# Substitutions in a minibinder against a DUF429 domain-containing protein

The starting design is an 86-residue helical minibinder that rests its first and third helices against its target, a DUF429 domain-containing protein.

Target sequence: MVHGKPFIVVGLDLAGSPRRPTGLCVLRGLKAQPQVVFTDEEILGWIQQTKPDLVPIDAPLSLPKGRKTIQDRTGEHFRDCDLALRRRGIRFFPITLGPMRLLTERGLNLKEQIEAMGYRVVECYPGAAQDIWKLPRQHHDRPGLLAGLQKYGVRGLAEPLTGDELDAVTAALVGRWFLLGRGEMLGGEHGILVPRGRR

Starting design: SSSEEEDELWERMIDLMLQLDDLFEERADSKDPDKKNKLSKKISNLLEKIYKLFEKAGLSKSDFEDFVERWADYDPEPFKKFMKKI

Folding the sequences together gives this model.
Amino acid sequence: MVHGKPFIVVGLDLAGSPRRPTGLCVLRGLKAQPQVVFTDEEILGWIQQTKPDLVPIDAPLSLPKGRKTIQDRTGEHFRDCDLALRRRGIRFFPITLGPMRLLTERGLNLKEQIEAMGYRVVECYPGAAQDIWKLPRQHHDRPGLLAGLQKYGVRGLAEPLTGDELDAVTAALVGRWFLLGRGEMLGGEHGILVPRGRR
Amino acid sequence: SSSEEEDELWERMIDLMLQLDDLFEERADSKDPDKKNKLSKKISNLLEKIYKLFEKAGLSKSDFEDFVERWADYDPEPFKKFMKKI
Repeated sequence: MVHGKPFIVVGLDLAGSPRRPTGLCVLRGLKAQPQVVFTDEEILGWIQQTKPDLVPIDAPLSLPKGRKTIQDRTGEHFRDCDLALRRRGIRFFPITLGPMRLLTERGLNLKEQIEAMGYRVVECYPGAAQDIWKLPRQHHDRPGLLAGLQKYGVRGLAEPLTGDELDAVTAALVGRWFLLGRGEMLGGEHGILVPRGRR
Repeated sequence: SSSEEEDELWERMIDLMLQLDDLFEERADSKDPDKKNKLSKKISNLLEKIYKLFEKAGLSKSDFEDFVERWADYDPEPFKKFMKKI
């Protein structure tokens, strides 16, 4: 707890475009308020309103070595955190793929704005957390993911809920674990936040 | 085991996606219509391979459409042609 109050975490399952749904979860302690948003203005509005202790974002928030911008065509394809995921057998997409560049650009821009507001941002990969917790990924078994998150103590998960919302809840829960000393950063300070084991 | 088979499937898919990205870059840089046409055929063939790996991984056509739609903002023509086929 911070200052005698439960942690507040805003988890994001960021889409590469405001035309597509973004999952957003306000997690107050273990009480979740999931929703779908679209624009950066909506995202920033929720962050300003809730004043979170941490903002885990499902988007790349760093570049591979040898790249100065997301548009660079030379340099490595994998970041140190990506290689750490690979060593653990956790599936991920290289961030240099064309579709991932749009997501990375949006993520870096949001990170800059959120940090300018005075809030802490970390990169999160909900799929990695789900693999580590042995929960199904949303596309494989959305009801099983929901039940697993409830078993981990999350409350406020009333249907209907989309897969995007459940991934945002996952990101927020991993953020809470980090604040409780139960998370780790793969690939150094600017890496990917994952839970430290299953319990 | 199925876990090892799934890891190999994923590594194969990533390899094909990196090759796909290279082909899109080369096509975008080319001014030669004949070369562009050859690259479009290579892209179509590679998209087919990736789609079959999506199916083997238990992913739906909708999952594949979501993935390639993001690529369409990058270079739409070969995607449009392939998506009409499937």

Nonpolar side chains from both helices cover the target stretch from Phe93 to Pro99, while acidic binder residues around them pair with target Arg19, Arg20, Arg73 and Arg86. All structures and binding effects here are inferred by computation rather than observed. Each variant substitutes binder residues in the working design, the best design up to that point.

## 1. Trp71Phe

Trp71, in helix 3, lies against target Leu97 and Pro99. The predicted verdict on phenylalanine is a loss. The variant cannot be placed reliably on the target, suggesting that the larger indole helps seat the helix. The starting design is retained.

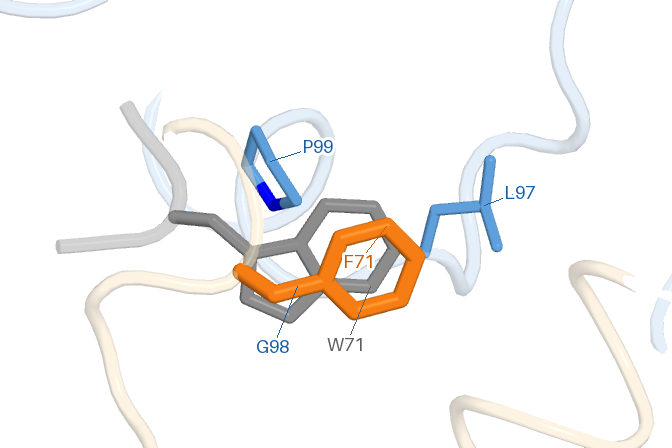
Trp71Phe beside target Leu97, Gly98 and Pro99, with the old side chain gray, the new one orange and target residues blue. Here and below, any dashes link polar atoms that lie close in one sampled model; the text follows the consensus of the predictions, so the two can differ.

## 2. Leu16Val

Leu16, in helix 1, has no persistent target contact. The mutant is expected to bind about as well as the working design. Valine makes no steady contact either, which probably explains the tolerance, and is not adopted.

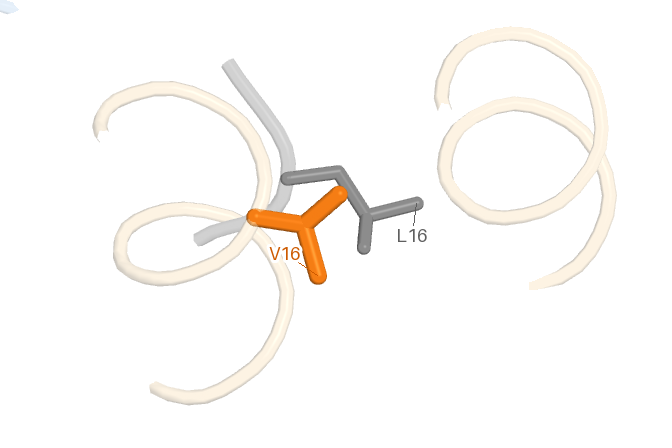
Leu16Val, with no target residue near enough to draw.

## 3. Trp71Lys + Tyr74Leu

In helix 3, Trp71 meets target Leu97 and Pro99, and Tyr74 meets target Gly98. Against the working design, this variant is predicted to bind more weakly, and it is dropped. No dependable binding arrangement emerges. Removing both rings plausibly uncovers a nonpolar patch, though their shares cannot be separated.

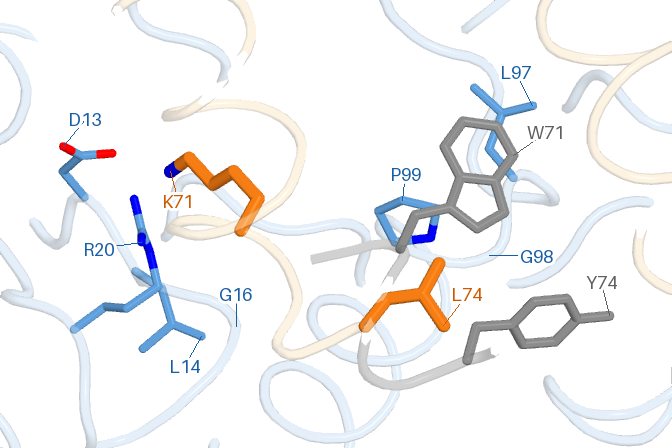
Trp71Lys + Tyr74Leu overlaid on the earlier pose, near target Arg20, Leu97, Gly98 and Pro99.

## 4. Phe67Met

Phe67, in helix 3, rests on target Phe93. The variant's predicted affinity stays roughly level, so the working design stands. Methionine keeps that contact, and binder Asp21 gains a salt bridge to target Arg73. A flexible nonpolar chain seems an adequate replacement for the ring.

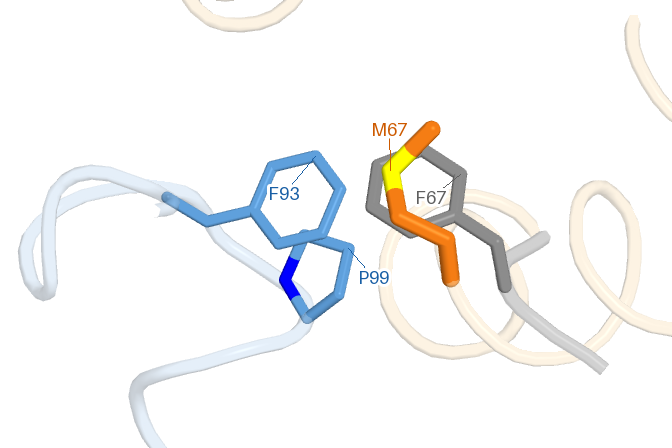
Phe67Met beside target Phe93 and Pro99.

## 5. Trp10Val

Trp10, in helix 1, lies against target Arg91 and Phe93. With valine, the computed affinity falls, and the binder's placement becomes uncertain. A short branched side chain probably cannot span the surface that the indole covers. Trp10 stays.

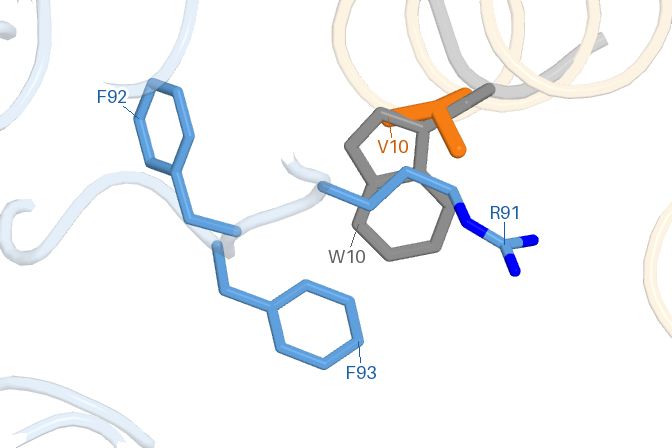
Trp10Val overlaid on the earlier pose, near target Arg91, Phe92 and Phe93.

## 6. Asp29Tyr

Asp29, in helix 1, forms a salt bridge with target Arg73. On its own, the substitution appears neutral in the model and is not kept. Tyrosine finds no steady partner, but binder Asp21 now pairs with Arg73, which may compensate.

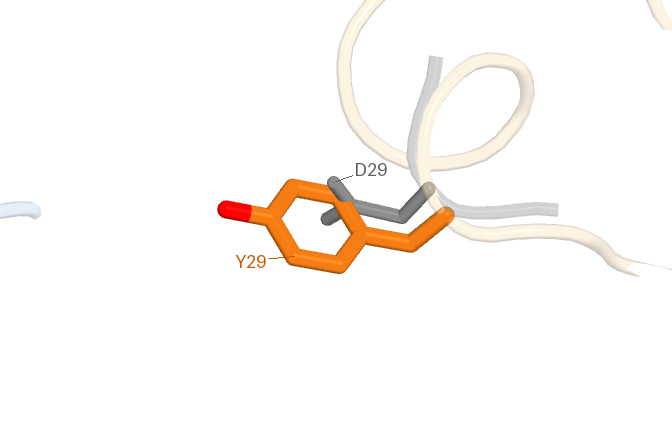
Asp29Tyr with the old binder overlaid on the new pose and no target residue within drawing range.

## 7. Arg70Met

Arg70, in helix 3, touches target Pro99 and lies near target Arg20. The predicted verdict on methionine is a large gain, and this variant becomes the working design.

Met70 contacts target Phe93, Pro99 and Met100. Elsewhere, binder Ile14 reaches target Phe78, while binder Trp10 leaves Phe93. The likely benefit is twofold: methionine removes repulsion between neighbouring positive charges and fits more fully against a nonpolar patch.

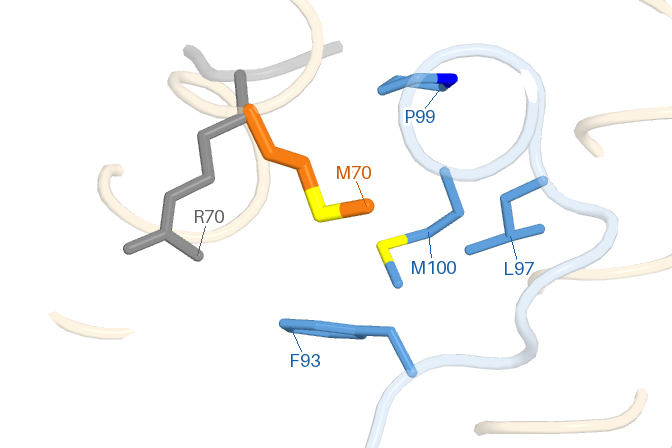
Arg70Met with the old binder overlaid on the new pose, beside target Phe93, Leu97, Pro99 and Met100.

## 8. Ser60Asp

Ser60 sits in a binder loop without a steady target partner. The mutant is expected to bind more tightly than the working design and replaces it. Asp60 also lacks a partner, although binder Asp73 gains a hydrogen bond to target Ser17. The contacts offer no direct explanation.

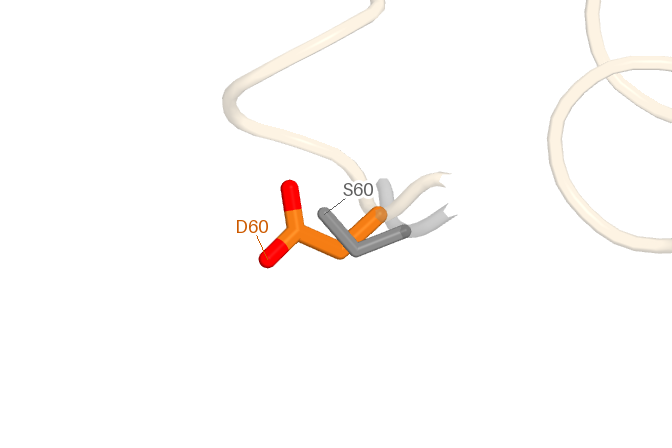
Ser60Asp, with no target residue near enough to draw.

## 9. Leu18Phe + Asp66Tyr

Leu18, in helix 1, contacts target His77 and Pro94; Asp66, in helix 3, contacts target His139. Relative to the working design, the variant is predicted to bind far more weakly, and it is discarded.

Phe18 adds target Phe78 and Leu97 to its neighbours, whereas Tyr66 leaves His139 and only grazes target Phe93. Binder Asp73 loses its bond to target Ser17. Neither substitution can be blamed individually.

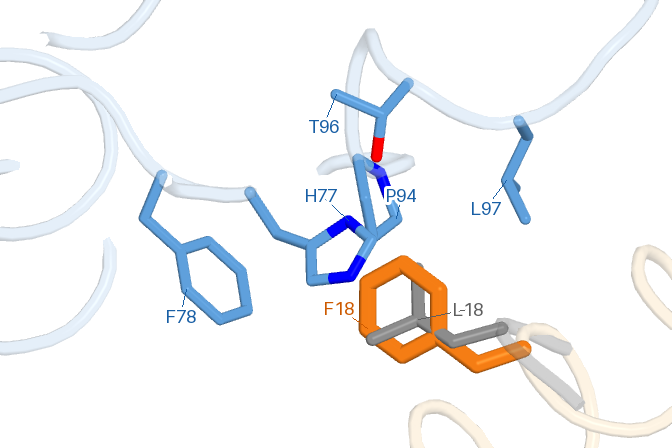
Leu18Phe among target His77, Phe78, Pro94, Thr96 and Leu97.

## 10. Asp73Ile + Lys80Glu

Asp73, in helix 3, hydrogen-bonds to target Ser17 and touches target Arg20; Lys80, in helix 4, has no lasting target contact. The variant's predicted affinity sinks far below that of the working design, which is retained. Ile73 still touches Arg20 but offers neither a negative charge nor a side-chain hydrogen bond, a plausible cost. Glu80 stays out of contact, though an indirect effect is possible.

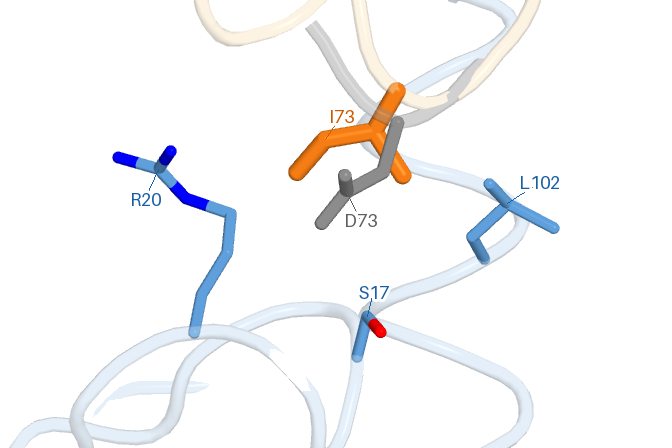
Asp73Ile beside target Ser17, Arg20 and Leu102.

## 11. Ser3Lys + Phe82Tyr

Neither Ser3, in helix 1, nor Phe82, in helix 4, steadily engages the target. With both substitutions, the computed affinity rises, and the pair joins the working design.

Lys3 hydrogen-bonds to the backbone of target Gly89, while Tyr82 has no steady contact. Binder Trp71 gains contact with target Leu97 and Gly98, although helix 3 gives up interactions with target Ser17, Met100 and His139. Lysine's longer reach may help, but its contribution is not isolated.

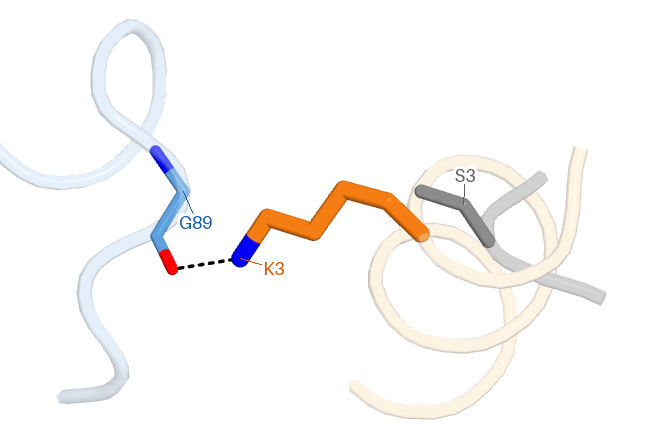
Ser3Lys beside target Gly89.

## 12. Trp71Tyr + Asp73Ile

Trp71 now covers target Leu97, Gly98 and Pro99, and Asp73 forms a salt bridge with target Arg20. Taken together, the substitutions are predicted to disfavor binding strongly and are not kept.

Tyr71 reaches only Pro99, and Ile73 touches Arg20 without pairing with its charge. Binder Glu69 also loses its bridge to Arg20. Reduced coverage and lost charge pairing would both fit the earlier results at these positions.

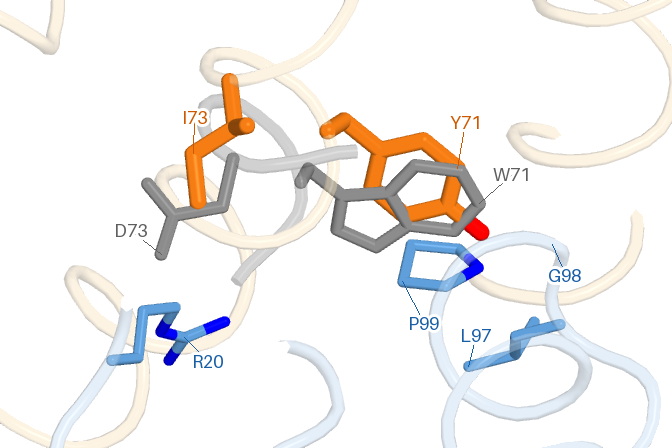
Trp71Tyr + Asp73Ile beside target Arg20, Leu97, Gly98 and Pro99.

## 13. Leu23Ala + Asp66Tyr

Leu23, in helix 1, has no regular target contact, and Asp66 now only brushes target His139. The predicted verdict is a large loss, leaving the working design unchanged.

Ala23 remains out of contact, and Tyr66 lies against target Phe93 and His139, but helix 1 loses packing against target Arg73, Arg86 and Pro94. Both variants containing Asp66Tyr fare badly, which casts suspicion on it, although trimming Leu23 could also loosen the binder's fold.

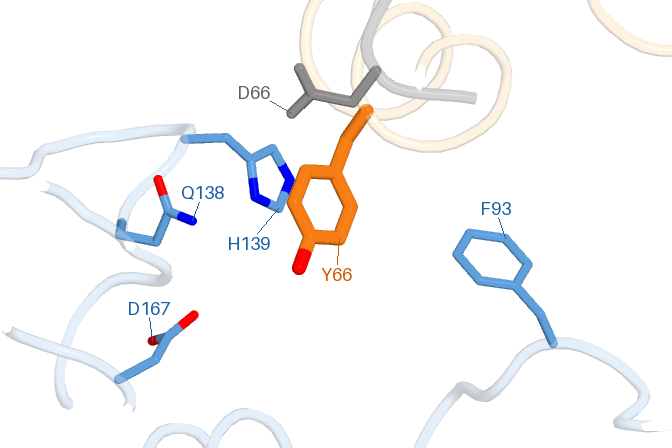
Asp66Tyr near target Phe93, Gln138, His139 and Asp167.

## 14. Ile14Val

Ile14, in helix 1, sits against target Phe78 and Pro94. The mutant is expected to bind much as the working design does and is not adopted. Valine keeps both partners while nearby contacts rearrange, so isoleucine's extra carbon seems dispensable.

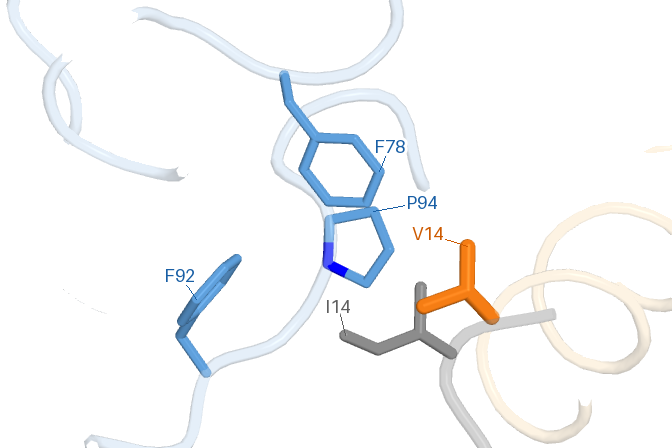
Ile14Val beside target Phe78, Phe92 and Pro94.

## 15. Leu18Tyr

Leu18 rests against target His77 and Pro94. Compared with the working design, the variant is predicted to bind far more weakly, so leucine stays. Tyr18 instead meets target Arg73 and Arg101, the binder shifts, and its Glu11 loses the salt bridge to target Arg86. The original site may not accommodate a ring tipped with a polar hydroxyl.

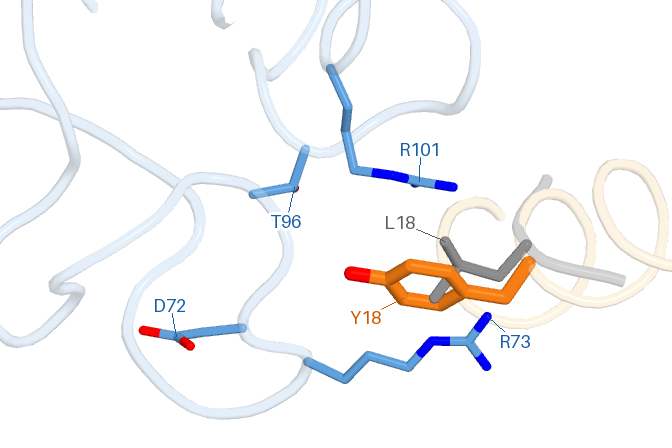
Leu18Tyr with the old binder overlaid on the new pose, near target Asp72, Arg73, Thr96 and Arg101.

## 16. Glu69Phe

Glu69, in helix 3, forms a salt bridge with target Arg20. The variant's modelled affinity drops below that of the working design, and it is set aside. Phe69 finds no stable target contact, so the substitution probably sacrifices a charge pair for little return.

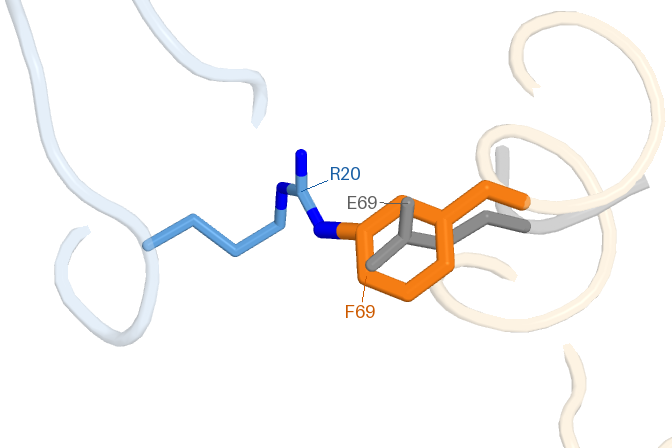
Glu69Phe beside target Arg20.

## 17. Ile14Leu + Leu18Phe

Ile14 contacts target Phe78 and Pro94, and Leu18 contacts target His77 and Pro94. With both substitutions, the predicted affinity stays about where it was, and the working design stands.

Leu14 keeps only Pro94, while Phe18 spreads over target His77, Phe78, Pro94 and Leu97. A ring thus appears acceptable at position 18, at least beside Leu14. This points tentatively to the hydroxyl in variant 15 and to Asp66Tyr in variant 9.

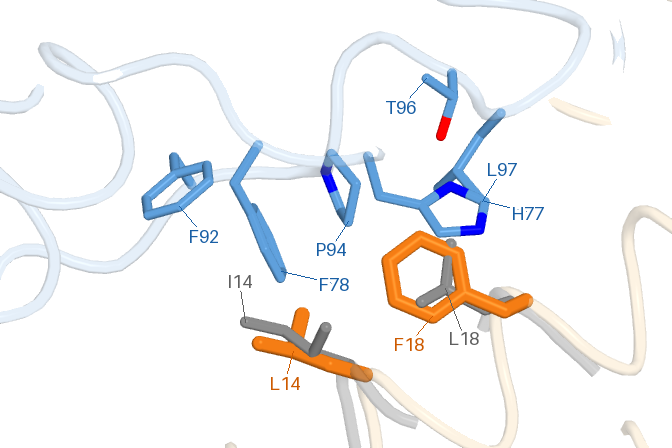
Ile14Leu + Leu18Phe among target His77, Phe78, Phe92, Pro94 and Leu97.

## The final design and what the target favors

The best design is variant 11, carrying Ser3Lys + Ser60Asp + Arg70Met + Phe82Tyr. It is predicted to bind far better than the starting design, with a confidently modelled interface.

Final design: SSKEEEDELWERMIDLMLQLDDLFEERADSKDPDKKNKLSKKISNLLEKIYKLFEKAGLDKSDFEDFVEMWADYDPEPFKKYMKKI

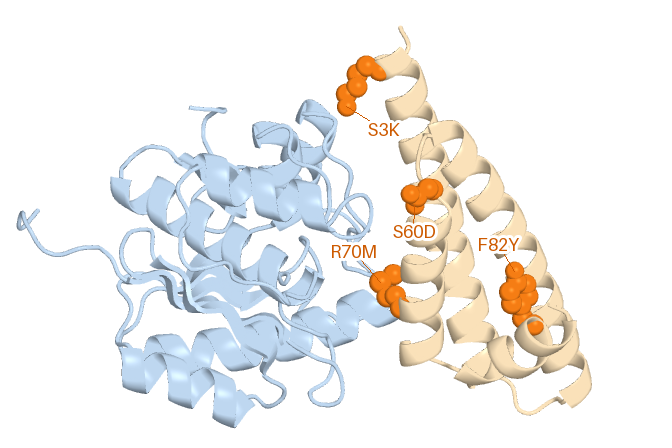
The final complex, with the target pale blue, the binder pale orange and side chains that differ from the start as orange spheres.

The predictions favor a nonpolar face over target Phe93, Pro94, Leu97 and Pro99. On the binder, this means tryptophan at positions 10 and 71, an aliphatic residue at 14, leucine at 18 (or phenylalanine alongside Leu14), and phenylalanine or methionine at 67. The clearest preference is for methionine over arginine at 70.

Around that face, they favor acidic residues at binder positions 69 and probably 73, opposite target Arg20, whereas the salt bridge from position 29 seems replaceable. Binder Asp60 is favored for unclear reasons, and Lys3 and Tyr82 are supported only as a pair.

The predictions argue against shrinking either tryptophan, placing positive charge near target Arg20, removing the acids that pair with it, or introducing tyrosine at binder position 18 and, less certainly, 66.